Researcher: Which surface of the tail terminator protein does this nanobody cover? Here are the starting sequences.

Target: MPRLNVMGELREILESALGGVPVRVDLPGERPGTVVVVRRCGGARQDALVDSPQVEVLMWAPTEAEAEGLAERVGDAMSRLPFTRGFCACEELEMRTDYDYVARSPRWYALYRLKTFQPKEG

Nanobody: QVQLQESGGGLVQAGGSLRLSCTVSGRLRFSSAIGWFRQAAGKGREFVAAMRWSSGRTYHTDSVKGRFTISKDSAKNTMYLQMNSLKPEDTAVYYCAHSNFMSGGMPESEVLNWGQGTQVTVSS

Predicted starting complex, target first:
């Protein structure tokens, strides 16, 4: 594999870790009551092998208690990310409540700075 | 760097109570948890109880559930383990532990920082 699809891999890692909670890379038109959205919001590629993406994680749930629990589970999964092939570091920059007034839904917001490494072609 | 300091260990008769303290310093993440492990003489370290620092959500191993209560004083950055109805098998060195990961408890392999330990001895 010549390239790591950072956002696709992150989506899959989080979806596996969260067991039954949908994880998306775009806001869905018909949003489940519990859903996580991951998206790149910044960062720079340093060279062909090293990338430093900034990633937002948005976490909706039907109640504030469930949203906070979901944020804890996302935090757990992200803390283990540096032990995953292609991910070298994960720094938590923000984690806070972020109520969604349009959807009238509890929501949490997280911001991470990652460091990723493209494996050499073998 | 997270640093942990335990206190409150000692000798107590079976059926008695004891309260352990763990003072926490350093920067914690949202997912950070502080908890307790114990190690009886000649045995491995086993998980006892832990708390998510931010939310206060707690986890206890089955053998202490209902007898041990974990709590915190955020103003003093101190976590407590209240141990009631103590039994001789609770005799161990108790260690405060820090991790940024929990899944039904705190896995020992995920512990990032340990305290120095405090001895608890429960006599018959």
């Amino acid at each position: 594999m010549p390239r790591l699809n950072v956002m696709g891999e992150l989506r899959e890692i989080l979806e596996s870790a969260l067991g039954g909670v949908p994880v998306r890379v775009d806001l869905p038109g018909e949003r489940p009551g519990t859903v996580v959205v991951v998206r790149r919001c910044g960062g720079a590629r340093q060279d062909a092998l090293v990338d430093s993406p900034q990633v937002e994680v948005l976490m909706w749930a039907p109640t504030e208690a469930e949203a906070e629990g979901l944020a804890e589970r996302v935090g757990d999964a992200m803390s283990r990310l540096p032990f995953t092939r292609g991910f070298c570091a994960c720094e938590e920059l923000e984690m806070r409540t972020d109520y969604d007034y349009v959807a009238r839904s509890p929501r949490w917001y997280a911001l991470y700075r990652l460091k990723t490494f493209q494996p050499k072609e073998g | 760097q997270v640093q942990l300091q335990e206190s409150g260990g000692g000798l107590v008769q079976a059926g008695g109570s004891l309260r352990l303290s763990c003072t926490v310093s350093g920067r914690l993440r949202f997912s950070s948890a502080i908890g307790w492990f114990r190690q009886a003489a000649g045995k491995g370290r086993e998980f006892v109880a832990a708390m998510r620092w931010s939310s206060g959500r707690t986890y206890h191993t089955d053998s202490v559930k209902g007898r041990f209560t974990i709590s915190k004083d955020s103003a003093k950055n101190t976590m407590y383990l209240q141990m009631n109805s103590l039994k001789p098998e609770d005799t161990a060195v108790y260690y405060c532990a820090h991790s940024n990961f929990m899944s039904g408890g705190m896995p020992e392999s995920e512990v990032l920082n340990w305290g120095q330990g405090t001895q608890v001895t429960v006599s018959s």

Modeller: It covers a helical face and the strand residues beside it, a patch that mixes charged and nonpolar side chains. All structures and binding outcomes here are computed, not measured. Numbering runs sequentially along each chain, without an antibody scheme.

Researcher: With the starting nanobody as the reference, would E110D in CDR3 make it hold the target more firmly?

Modeller: No, less firmly, by prediction. The binder's E110 forms a salt bridge with target R80. Aspartate keeps the charge but is one carbon shorter, so reach may be the problem in this setting, though the variant has no reliable pose to confirm that.

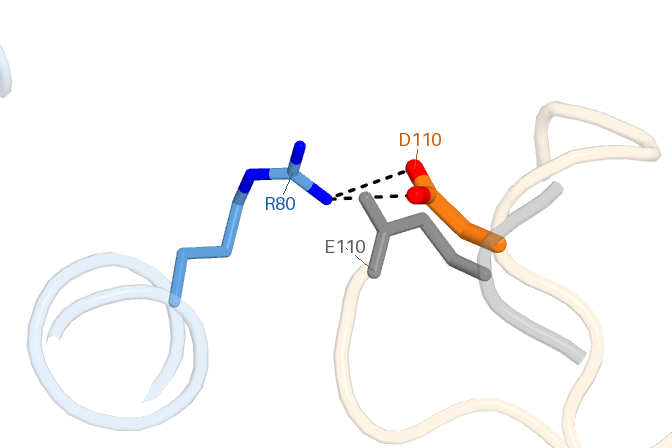
E110D beside target R80, with the old side chain gray, the new one orange and the target's residues blue. Here and below, any dashes link polar atoms that lie close in one sampled model; only those that persist from model to model count as bonds in the text.

Researcher: Is the R52F variant, in CDR2, a poorer binder than the reference?

Modeller: Yes, it is predicted to be poorer. The binder's R52 rests against target E72 and pairs its charge with both E72 and D76. Phenylalanine cannot form those salt bridges, a likely reason for the loss, and the variant's position on the target is uncertain.

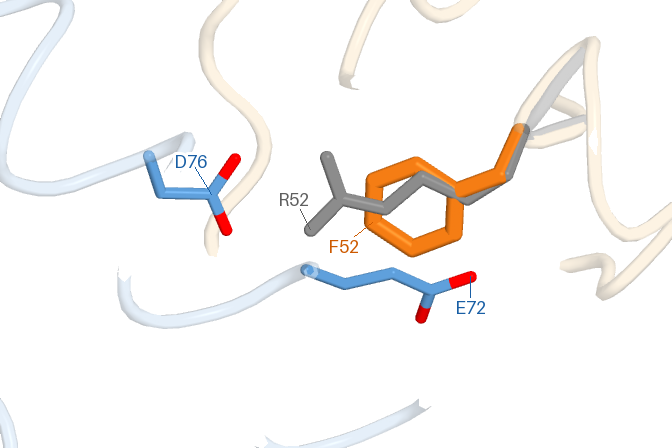
R52F laid onto the earlier design's pose, with target E72 and D76.

Researcher: Is binding gained or reduced with S55T, also in CDR2?

Modeller: Gained, by a large predicted margin, so this becomes the reference. Threonine keeps serine's hydrogen bond to target E72 and, with its extra methyl group, packs against E68 and E72. Elsewhere, binder R29 gains a salt bridge to target E91, and binder R29 and S31 gain hydrogen bonds to target E92. Binder S31 leaves target G75, and binder R52 lets go of E72. The snugger fit and these shifts may both contribute.

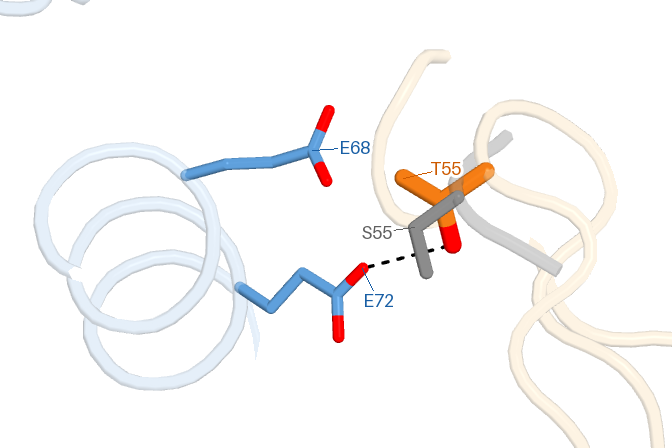
S55T with target E68 and E72.

Researcher: Would you keep or drop R57H in CDR2?

Modeller: Drop it; predicted binding suffers badly. The binder's R57 lies against target E72 and forms a salt bridge with it. Histidine is shorter and mostly neutral, so it probably cannot serve this acidic spot, and no dependable pose emerges.

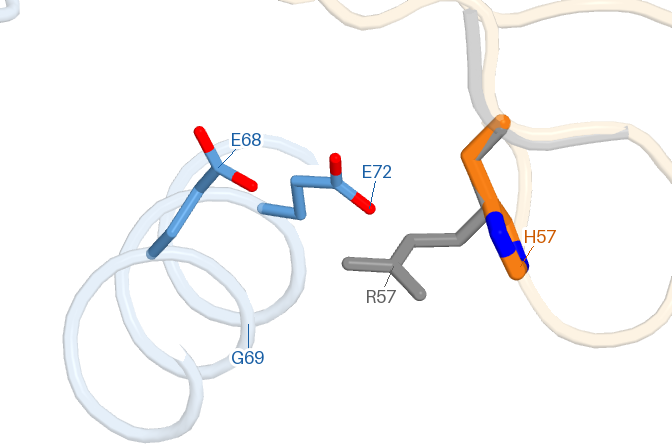
R57H laid onto the earlier design's pose, with target E68, G69 and E72.

Researcher: With T55 in place, would R52F give the binder a firmer hold?

Modeller: No, the modelled hold is far weaker. In this reference, binder R52 bridges only to target D76, yet replacing it leaves the binding mode unresolved. That suggests even this one charge pair matters.

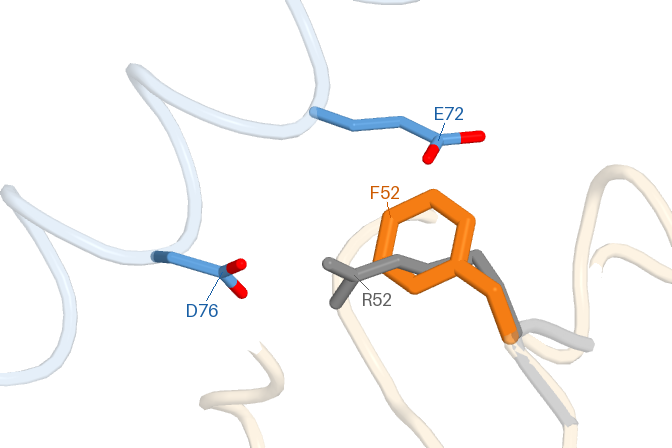
R52F overlaid on the earlier design's pose, near target E72 and D76.

Researcher: Is E110D, added to the T55 design, a poorer binder than the reference?

Modeller: No, it is predicted to be better, and it becomes the reference. Aspartate gives up glutamate's packing against target R80 but keeps the salt bridge, while binder R52 regains its bridge to target E72. Only S55T separates this from the earlier E110D variant, so the effect depends on context. Perhaps T55 seats the binder where the shorter acid suffices.

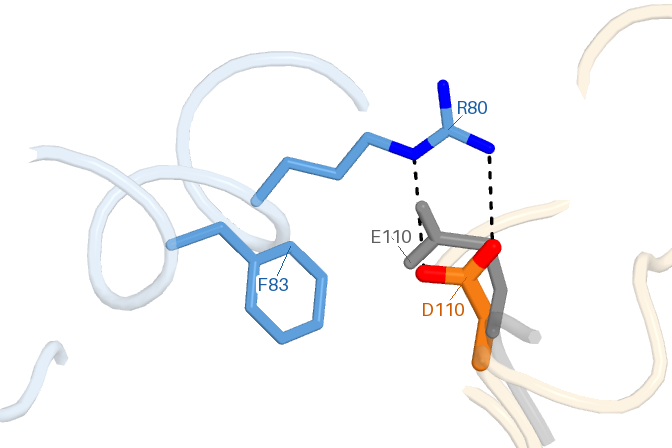
E110D with target R80 and F83.

Researcher: Is binding gained or reduced with N100P in CDR3?

Modeller: Reduced, in the prediction. The binder's N100 only grazes target G75, D76 and S79, whereas proline makes a backbone hydrogen bond to S79. However, binder R29 shifts toward target S79 and C90, and both it and binder S31 lose their hydrogen bonds to target E92. Proline's rigid ring may reshape CDR3 and disturb CDR1 in turn.

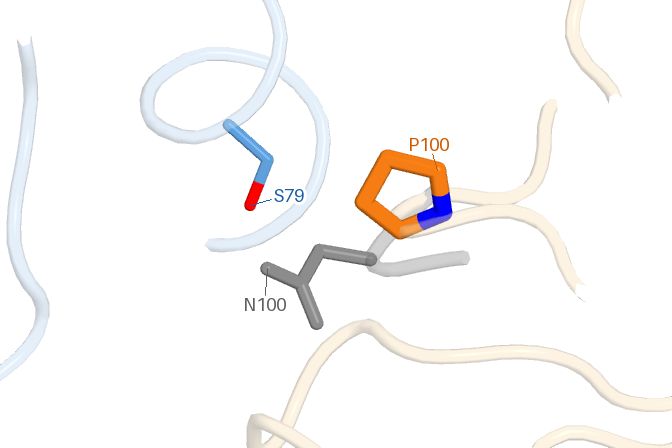
N100P with target S79.

Researcher: Would you keep or drop F101S in CDR3?

Modeller: Drop it; computed binding falls steeply. The binder's F101 ring lies across target D76 and R80. Serine offers a hydrogen bond to R80, which apparently cannot replace that broad contact. Backbone hydrogen bonds also disappear from binder S31 to target E92 and from binder S103 to target D76.

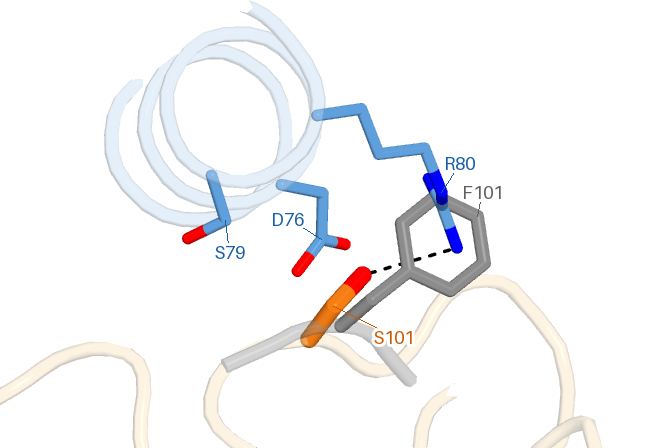
F101S with target D76, S79 and R80.

Researcher: Would F30L in CDR1 tighten the binder's grip?

Modeller: No, the expected grip is much looser. The binder's F30 nestles against target A71, E72, M95 and W108, with a backbone hydrogen bond to E92. The leucine variant cannot be placed with confidence. Leucine is also hydrophobic, so this largely nonpolar patch seems to need the ring's size or flat shape.

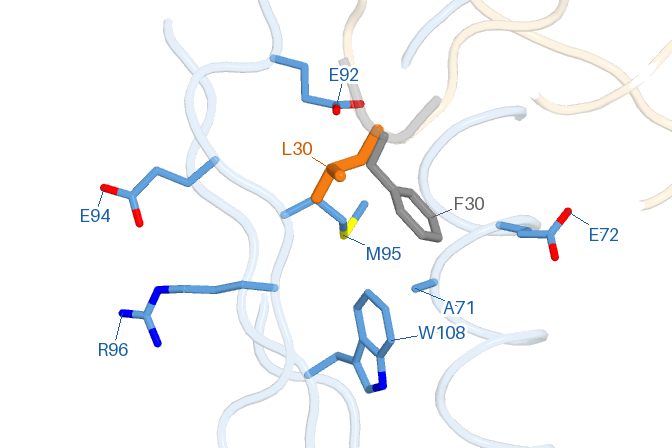
F30L laid onto the earlier design's pose, with target residues including A71, E72, M95 and W108.

Researcher: Is the P107L variant, in CDR3, a poorer binder than the reference?

Modeller: Yes, far poorer by prediction. The binder's P107 merely brushes target R80, and leucine makes no lasting contact, so direct contacts do not explain it. Proline may support the loop's shape: without it, binder R29 and S31 trade their hydrogen bonds to target E92 for contacts with target C90, G75 and S79.

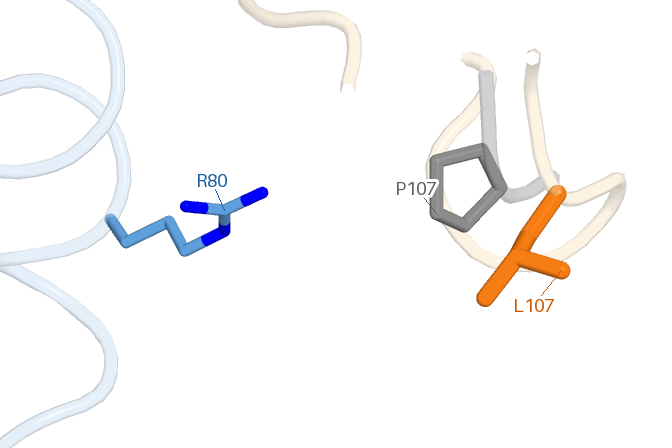
P107L with target R80.

Researcher: Is binding gained or reduced with R57Y in CDR2?

Modeller: Greatly reduced, as modelled. The binder's arginine supplies both packing and a salt bridge at target E72, while the tyrosine variant has no trustworthy pose. Tyrosine can pack and donate a hydrogen bond, so this result, together with histidine's, points to a need for positive charge on a long, flexible side chain.

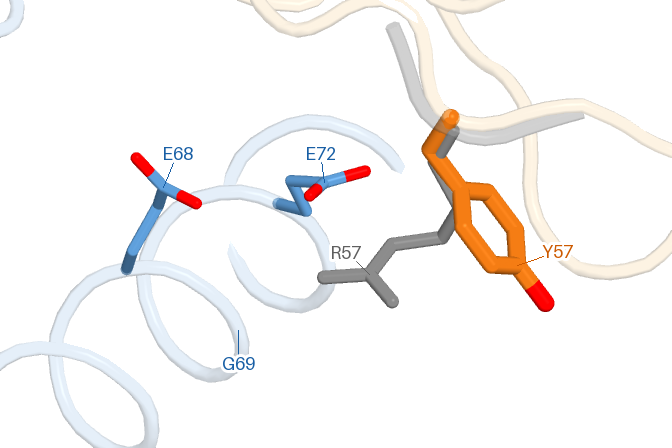
R57Y laid onto the earlier design's pose, with target E68, G69 and E72.

Researcher: Would you keep or drop F101W in CDR3?

Modeller: Drop it; predicted binding is much worse. Tryptophan keeps phenylalanine's contacts with target D76 and R80 and also reaches S79 and F83. But binder R29 and S31 lose their hydrogen bonds to target E92, rearranging as they do with P107L. The larger ring may buy local contact by pushing CDR1 out of place.

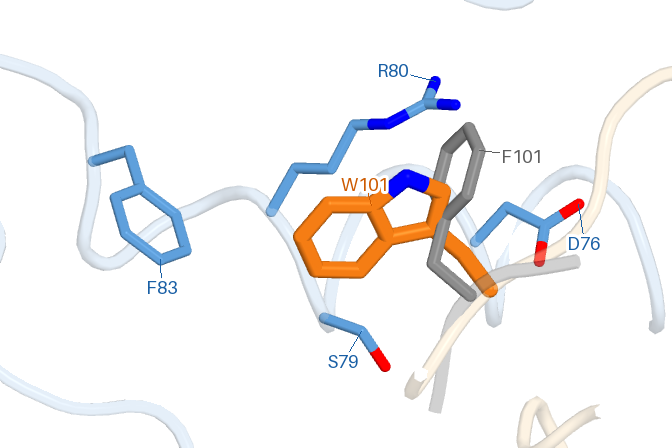
F101W with target D76, S79, R80 and F83.

Researcher: Would N100L in CDR3 make the binder hold more firmly?

Modeller: No, it is expected to hold about as firmly, and the reference stays. In place of asparagine's glancing contacts, leucine makes a backbone hydrogen bond to target S79. Proline does that too, so its penalty more likely comes from disturbing CDR1, which leucine leaves alone.

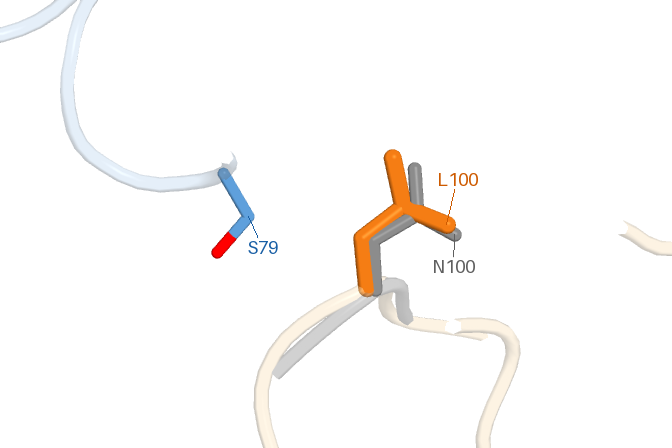
N100L with target S79.

Researcher: Is the R29I variant, in CDR1, a poorer binder than the reference?

Modeller: No, it is a better predicted binder and becomes the reference. Isoleucine still leans on target E92, though it gives up arginine's salt bridge to target E91 and hydrogen bond to the E92 backbone. Binder S103 gains a hydrogen bond to target D76. An exposed salt bridge can be worth little, and a compact, branched side chain may steady the loop.

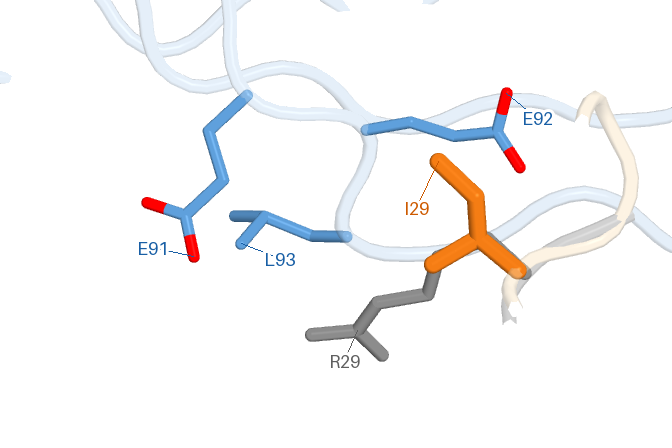
R29I with target E91, E92 and L93.

Researcher: Is binding gained or reduced with F101E in CDR3?

Modeller: Sharply reduced in the prediction, with no settled pose. The replacement removes the ring covering target D76 and R80. Glutamate could in principle pair with R80, but lost packing and repulsion from D76 probably outweigh that.

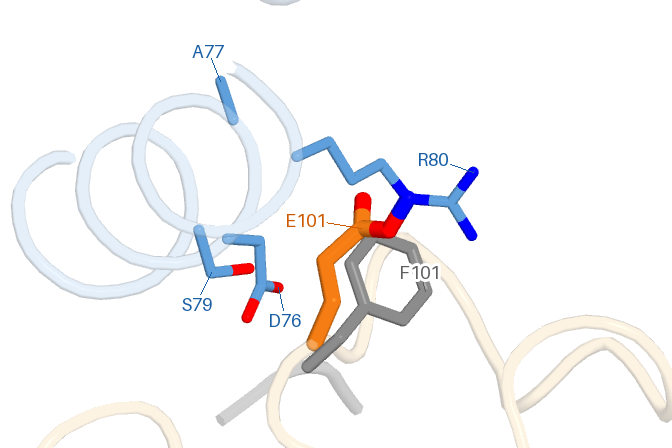
F101E laid onto the earlier design's pose, with target D76, A77, S79 and R80.

Researcher: Which design is best overall?

Modeller: The one carrying R29I+S55T+E110D. It has a confidently modelled interface and is predicted to bind far better than the starting nanobody.

Final sequence: QVQLQESGGGLVQAGGSLRLSCTVSGRLIFSSAIGWFRQAAGKGREFVAAMRWSTGRTYHTDSVKGRFTISKDSAKNTMYLQMNSLKPEDTAVYYCAHSNFMSGGMPESDVLNWGQGTQVTVSS

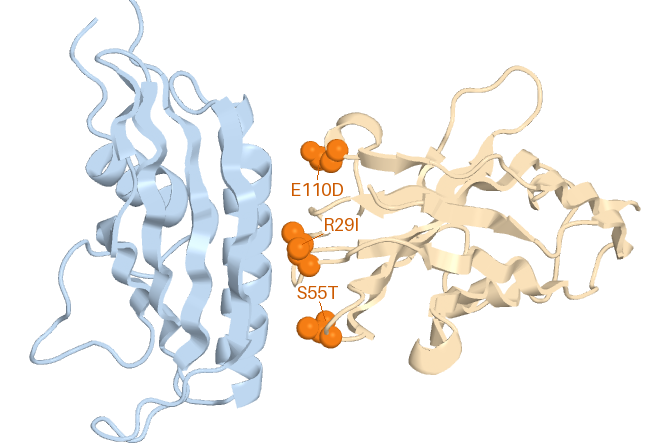
The whole final complex, with the target pale blue, the binder pale orange and the side chains of R29I+S55T+E110D as orange spheres.

Researcher: What does this target want from a binder?

Modeller: The predictions favor arginines at binder positions 52 and 57, facing the target's acidic E68, E72 and D76, with threonine at 55 for packing and a hydrogen bond. They favor phenylalanine at binder position 30, against target A71, M95 and W108, and at 101, across target D76 and R80. Target R80 also suits an acid at binder position 110, preferably aspartate once T55 is present. Isoleucine is preferred to arginine at binder position 29.

They argue against swapping the binder's CDR2 arginines for aromatic residues, shrinking F30, or making F101 smaller, larger or acidic. They also favor keeping proline at 107 and avoiding it at 100, where leucine is tolerated. Be wary of CDR3 replacements that break binder S31's backbone hydrogen bond to target E92, since each one seen to do so has weaker predicted binding.